An antibody Fv against a MoaD/ThiS family protein

The starting design was an antibody Fv modelled against a MoaD/ThiS family protein from Xylanibacillus composti, with its VH and VL loops spread over the target's strands and adjoining loops. Every structure and outcome here was computed, so the effects are plausible predictions that no experiment has checked.

Target sequence: MKVMFSANGKLREALKGDVELYIEASSCSLHDAIRLVGEQLQPGQRDLLLDEDQHTVHQHILLAVNDEMVTEDEWLRDGDRISVLMPMAGG

Starting design: VH: EVQLVESGGGLVQPGGSLRLSCAASGFDDEQPRNSWVRQAPGKGLEWVATIPIKKPLAYYLDSVKGRFTISRDSSKNTLYLQMNSLRAEDTAVYYCAPRYFLLFAYWGQGTLVTVSS VL: DIQMTQSPSSLSASVGDRVTITCKASQNIPPVLAWYQQKPGKAPKTLIYLAMNLNTGVPSRFSGSGSGTDFTLTISSLQPEDFATYFCLQARGRTLTFGQGTKVEIK

This is the structural model for those sequences.
Amino acid sequence: MKVMFSANGKLREALKGDVELYIEASSCSLHDAIRLVGEQLQPGQRDLLLDEDQHTVHQHILLAVNDEMVTEDEWLRDGDRISVLMPMAGG
Amino acid sequence: EVQLVESGGGLVQPGGSLRLSCAASGFDDEQPRNSWVRQAPGKGLEWVATIPIKKPLAYYLDSVKGRFTISRDSSKNTLYLQMNSLRAEDTAVYYCAPRYFLLFAYWGQGTLVTVSS
Amino acid sequence: DIQMTQSPSSLSASVGDRVTITCKASQNIPPVLAWYQQKPGKAPKTLIYLAMNLNTGVPSRFSGSGSGTDFTLTISSLQPEDFATYFCLQARGRTLTFGQGTKVEIK
């Protein structure tokens, strides 16, 4: 399946824009898809997205699928658009 | 560049119908949900309806539910608002405003709907 | 549904003044809040998204702050082009709510 990741702020810069993610599965949790995107980041940039101590997305990050707010437990389908939004301007 | 052009406004009597159109250009066909927002003369902004890109179920302001229908023709990249059983309180400028990152990033110029005897 | 109350409804200010506009939500909301500027006869223009983020091309004299129920738009040094009406929007999900607006007028 194919999904699109979009982010704002420093995370968007680190990802160099939107990211198309190809997953060899018919469905995937948002949690797992986010971890795959994290693997594409430089090690020093992964902290923008992931809390490595808890293996989760940082709690201040807002998640949306197809422009609706969700949690990491959301199931993805082919063609879904994922938004990873940082409300605080990073520094 | 993204451009939005609303049309179809005009003068109509109470109980009448109008169909608004929003022609869009410069959008990626994977863009977020499209929405209508209105503003009564001299009043504030009011969200009216949203149709999600991937889901058929549209959302409406309670006061227009059952009377207004939002739809999209992806082949023409056009958003519609069918307004039936119009009332005086529906008088407003209607804006086409697609959602990005949960918020409205782009706005059209608006089209005026006047519902009057 | 969530109600958004803006204050003040209007204000008069001079060029160079610091202007502060507040929106209060009827309950705690995530920072999915935007600020818009609207001049007479024009469509709204996006200033701030996600409570604190400047939209592309918006001057740095505009800033957004707040969380929970209280959100603020600040204009650090008012310019002639800033005389307009300002609206906040909360967009927490399927229900979207604008504040009633704040008109900023020349003294």

Numbering runs sequentially along each chain. Binder residues are marked VH or VL, and unmarked residues are the target's.

CDR-H3 sat at the centre. VH F101 lay across S6, A7, N8, S83 and L85, while VH L102 touched A64, L85 and the loop from D67 to M69. That acidic loop also met VH R99 at D67, and VH K55 and VH Y59 at E68. The light chain faced a greasier patch containing L62, M69, L85, P87 and M88.

The first variant, VL P31F in CDR-L1, was predicted to strengthen binding. Proline had reached L62 and P87, and phenylalanine added L85 and M86. The larger ring probably covered more of this nonpolar surface, outweighing the loss of the salt bridge from VH R99 to D67. VH N34 also gained a hydrogen bond to D67. This became the best design so far.

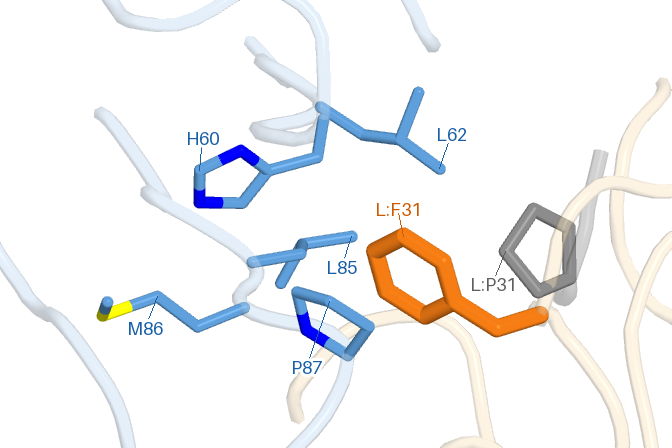
VL P31F beside L62, L85, M86 and P87, with the old side chain gray, the new one orange and target residues blue. Throughout, dashed lines are the polar contacts of just the one model drawn; the text counts only contacts that most of the models share.

Combining VH Y59F in CDR-H2 with VL R94F in CDR-L3 left predicted binding about the same. Without its hydroxyl, VH F59 lost the hydrogen bond to E68, while VL F94 settled against D67 and E68, where arginine had only grazed E68. Loss and gain may have cancelled, and neither substitution was kept.

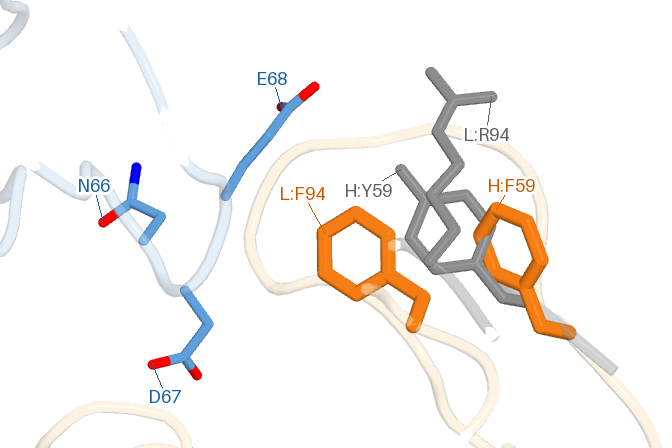
VL R94F and VH Y59F near N66, D67 and E68.

With VH K54Q in CDR-H2 and VH Y100D in CDR-H3, the modelled interface deteriorated. The lysine had touched N66 and G79 and hydrogen-bonded to the D78 backbone, whereas glutamine retained only G79. The tyrosine had brushed R12, but aspartate found no stable partner. Hydrogen bonds to D67 and E68 also disappeared. Making the binder more negative near an acidic surface may have hurt, and the pair was dropped.

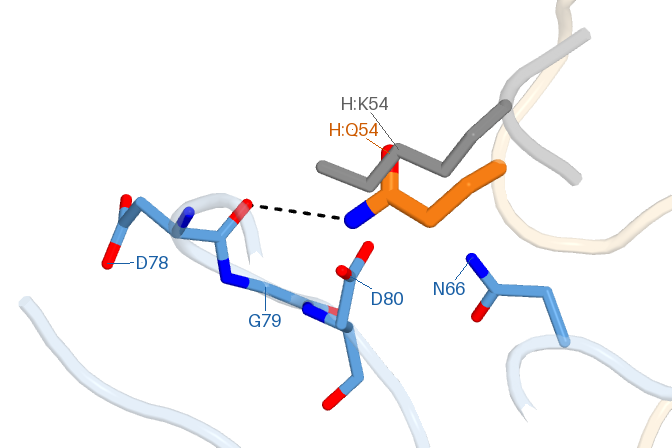
VH K54Q with N66, D78, G79 and D80.

The variant carrying VH I53V in CDR-H2 and VH L102F was far less likely to bind, by the model. Isoleucine had rested on N66 and R81, and leucine on D67, M69 and L85. The variant could not be placed reliably, so there were no new contacts to read. A rigid ring might have crowded the centre, but the shorter valine could also have contributed.

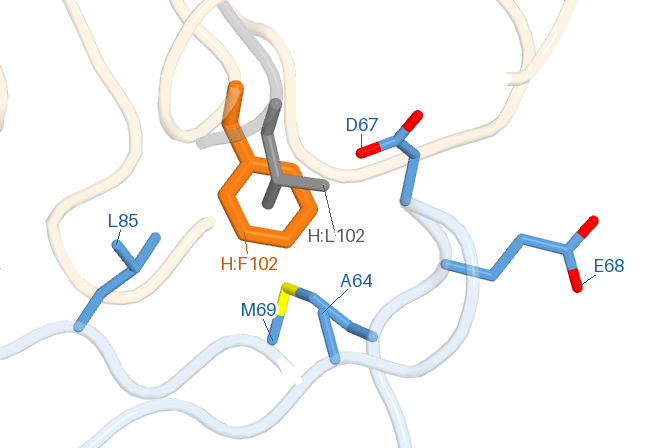
VH L102F with A64, D67, E68, M69 and L85.

VH K55T in CDR-H2, together with VH L102G, was predicted to bind much more weakly. Again no dependable arrangement emerged. Threonine lacks the charge that paired with E68, and glycine has no side chain to lay against M69 and L85, so either could have been responsible. The design with VL P31F alone remained the best so far.

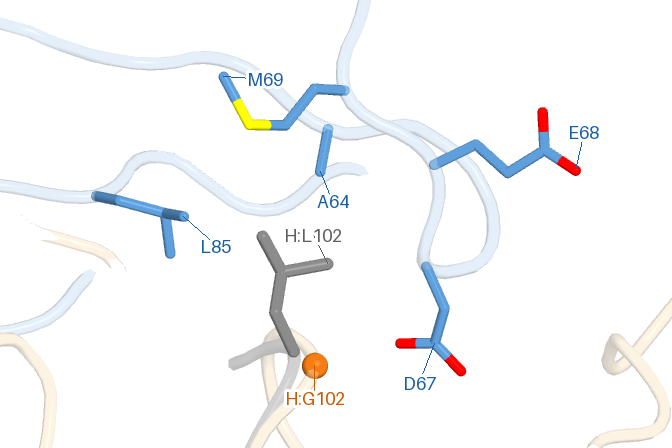
VH L102G laid onto the earlier design's pose, among A64, D67, E68, M69 and L85.

VH F101L with VL R92F in CDR-L3 was superior by the score. Leucine touched the same residues as the phenylalanine it replaced, and VL F92 lay against M69 as arginine had. Nearby, VH Y100 gained contact with S6 and a hydrogen bond to R12, and VH P32 reached R81. A smaller central side chain may have let the loop settle, and a ring may suit methionine better than a charged group does. The two effects were not separated, and both substitutions were carried forward.

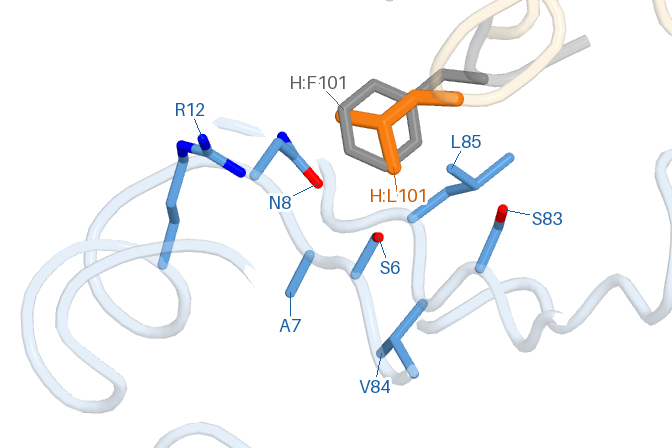
VH F101L with S6, A7, N8, R12, S83 and L85.

VH N34S in CDR-H1 made no appreciable difference to predicted binding. The shorter serine lost asparagine's hydrogen bond to D67, suggesting that this bond contributed little, perhaps because water can satisfy the same groups. The asparagine stayed.

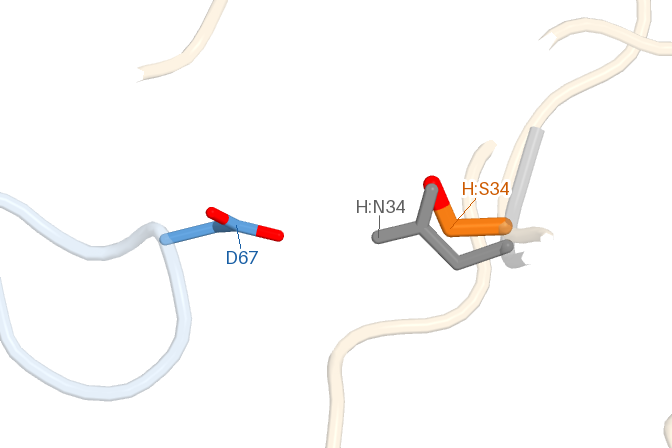
VH N34S opposite D67.

Pairing VH K55P with VL F31L was predicted to weaken binding greatly. Proline gave up the salt bridge to E68, and leucine held only P87 of the patch that phenylalanine had covered. New contacts from VL Y49 to N8 did not compensate. The thinner nonpolar coverage is a plausible cause, though proline may also have strained CDR-H2. The pair was discarded.

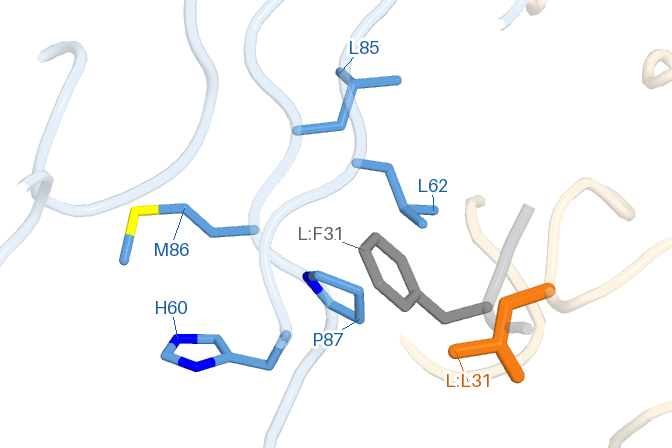
VL F31L facing L62, L85, M86 and P87.

On its own, VL L50G in CDR-L2 was far inferior by the score. Leucine had leaned on N8 and L85, and glycine kept neither contact. Removing the side chain probably left a gap over L85, in the middle of the hydrophobic contact, and may have loosened the loop. The leucine was retained.

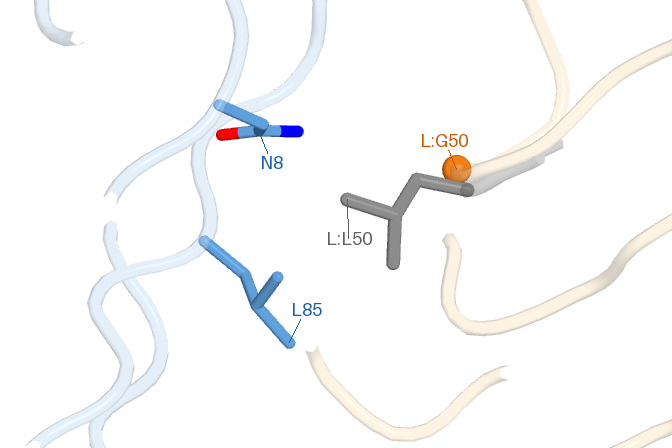
VL L50G beside N8 and L85.

VH K55Y with VH L102R made binding far less likely, by the model. Lysine had paired with E68 and leucine had touched A64, D67 and L85, but the variant had no trustworthy placement. Although arginine might seem a match for D67, it would also bring charge against nonpolar A64 and L85. That explanation is tentative because the lysine changed too. Neither substitution was kept.

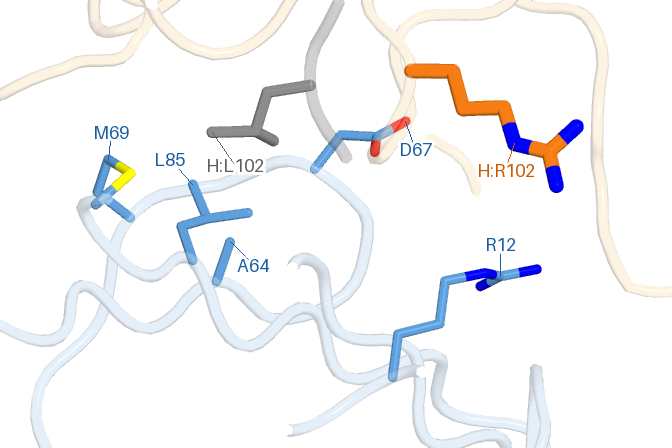
VH L102R laid onto the earlier design's pose, with R12, A64, D67, M69 and L85.

The modelled interface deteriorated with VH E30Q in CDR-H1 and VH Y100S. Glutamine removed a like-charge approach to D18 and E20 and kept the backbone hydrogen bond to R81, but lost contact with M4. Serine lost tyrosine's contacts with S6 and D18 and its hydrogen bonds to R12 and D18. Any relief from repulsion was apparently too small to offset these losses, and the pair was set aside.

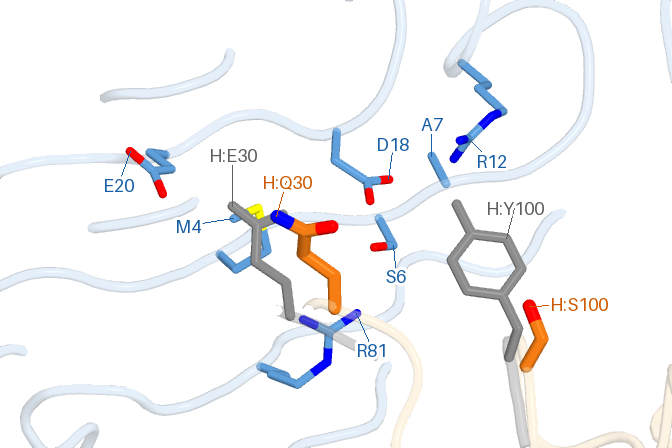
VH E30Q and VH Y100S with M4, S6, R12, D18, E20 and R81.

VH L101N was predicted to bind more weakly. Asparagine formed hydrogen bonds to S6 and S83 and still touched L85, but no longer covered A7 and N8. Burying an amide means stripping away its water, and the new bonds probably did not repay that cost. Leucine stayed, and this site appeared to prefer a nonpolar side chain despite its polar neighbours.

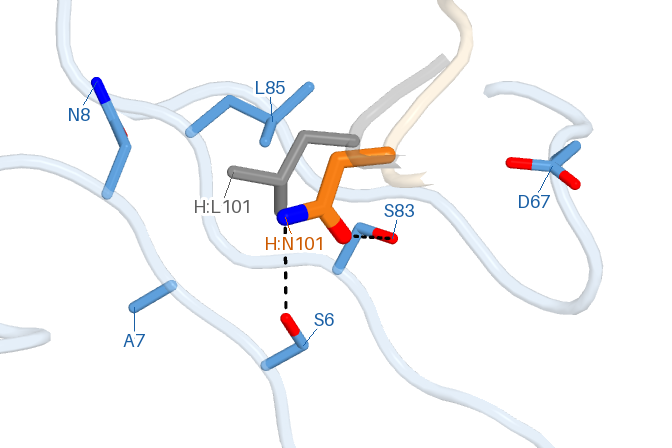
VH L101N among S6, A7, N8, S83 and L85.

VH K54S with VL N53I in CDR-L2 left the score essentially level. Serine traded lysine's salt bridge to D80 and its contacts with D78 and G79 for hydrogen bonds to N66 and D80. Isoleucine kept asparagine's contact with M88 and added N8. Both sites may be tolerant, or the changes may have offset each other. The best design so far was unchanged.

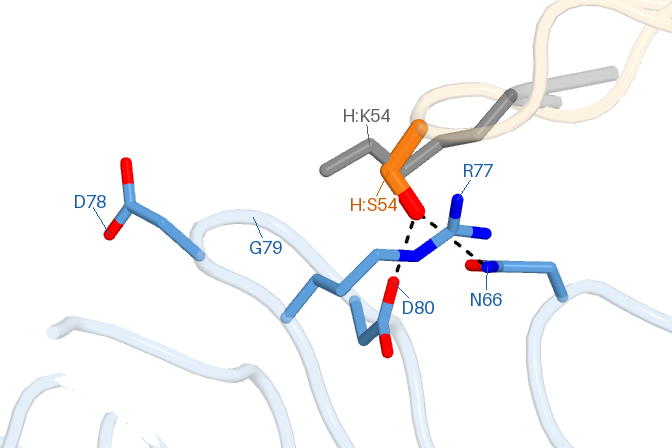
VH K54S with N66, D78, G79 and D80.

With VH P52N in CDR-H2 and VL N53F, the modelled interface improved. Proline had scarcely reached E68, whereas asparagine hydrogen-bonded to it, although VH K55 lost its salt bridge there. Phenylalanine extended the contact at M88 to G9 and P87, surfaces that suit a flat nonpolar ring. Either substitution could have supplied the gain, and both were kept.

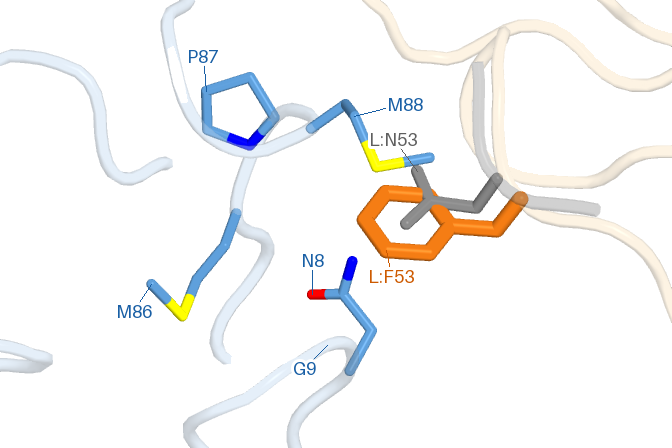
VL N53F with G9, P87 and M88.

VL F31S was predicted to weaken binding sharply. The ring had spanned L62, L85, M86 and P87, while serine only skimmed P87. Neighbouring contacts from VL P30 to L62 and from VL M52 to M88 went too. Together with the proline and leucine seen here earlier, this suggested that the patch needed a large hydrophobic side chain. Phenylalanine was retained.

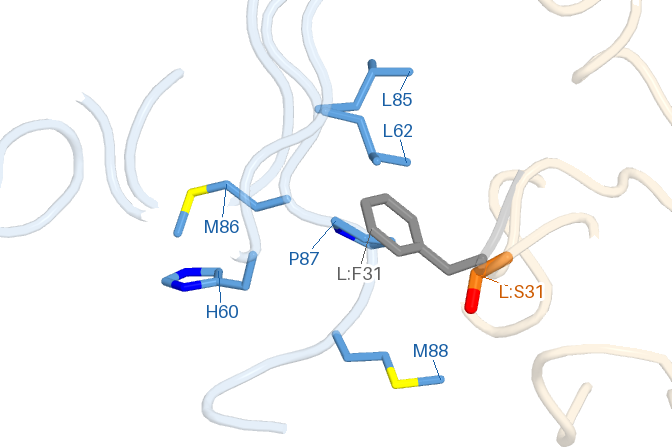
VL F31S facing L62, L85, M86, P87 and M88.

The best design overall carried VH P52N, VH F101L, VL P31F, VL N53F and VL R92F. It was predicted to bind far more tightly than the start, with a confidently modelled interface.

Final design: VH: EVQLVESGGGLVQPGGSLRLSCAASGFDDEQPRNSWVRQAPGKGLEWVATINIKKPLAYYLDSVKGRFTISRDSSKNTLYLQMNSLRAEDTAVYYCAPRYLLLFAYWGQGTLVTVSS VL: DIQMTQSPSSLSASVGDRVTITCKASQNIPFVLAWYQQKPGKAPKTLIYLAMFLNTGVPSRFSGSGSGTDFTLTISSLQPEDFATYFCLQAFGRTLTFGQGTKVEIK

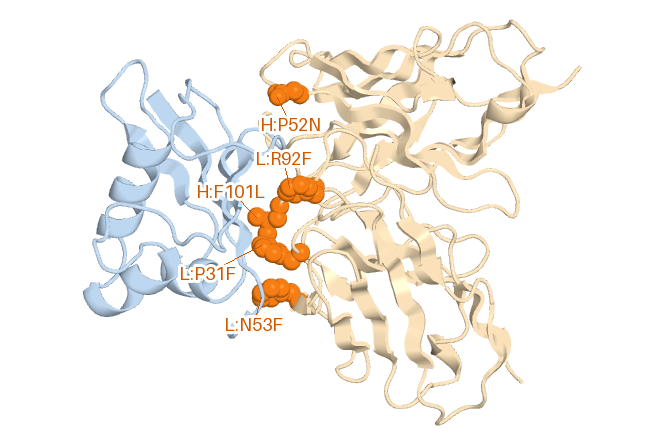
The final complex, with the target pale blue, the binder pale orange and the side chains that differ from the start as orange spheres.

The predictions favor a binder that surrounds L85 and its neighbours with nonpolar side chains. The clearest evidence, from single substitutions, supports an aromatic ring at VL 31, a leucine-like side chain at VL 50 and a hydrophobic residue at VH 101. Leucine at VH 102, tyrosine at VH 100 and phenylalanines at VL 53 and VL 92 also appear suitable, although each was changed only alongside another position.

At the acidic edge, the model favors hydrogen-bond donors facing E68, such as VH N52 and VH Y59, but individual polar contacts, including the one from VH N34 to D67, often seemed expendable. It argues against shrinking the side chains over L85 or trading their packing for hydrogen bonds and, less certainly, against a ring or a charge at VH 102.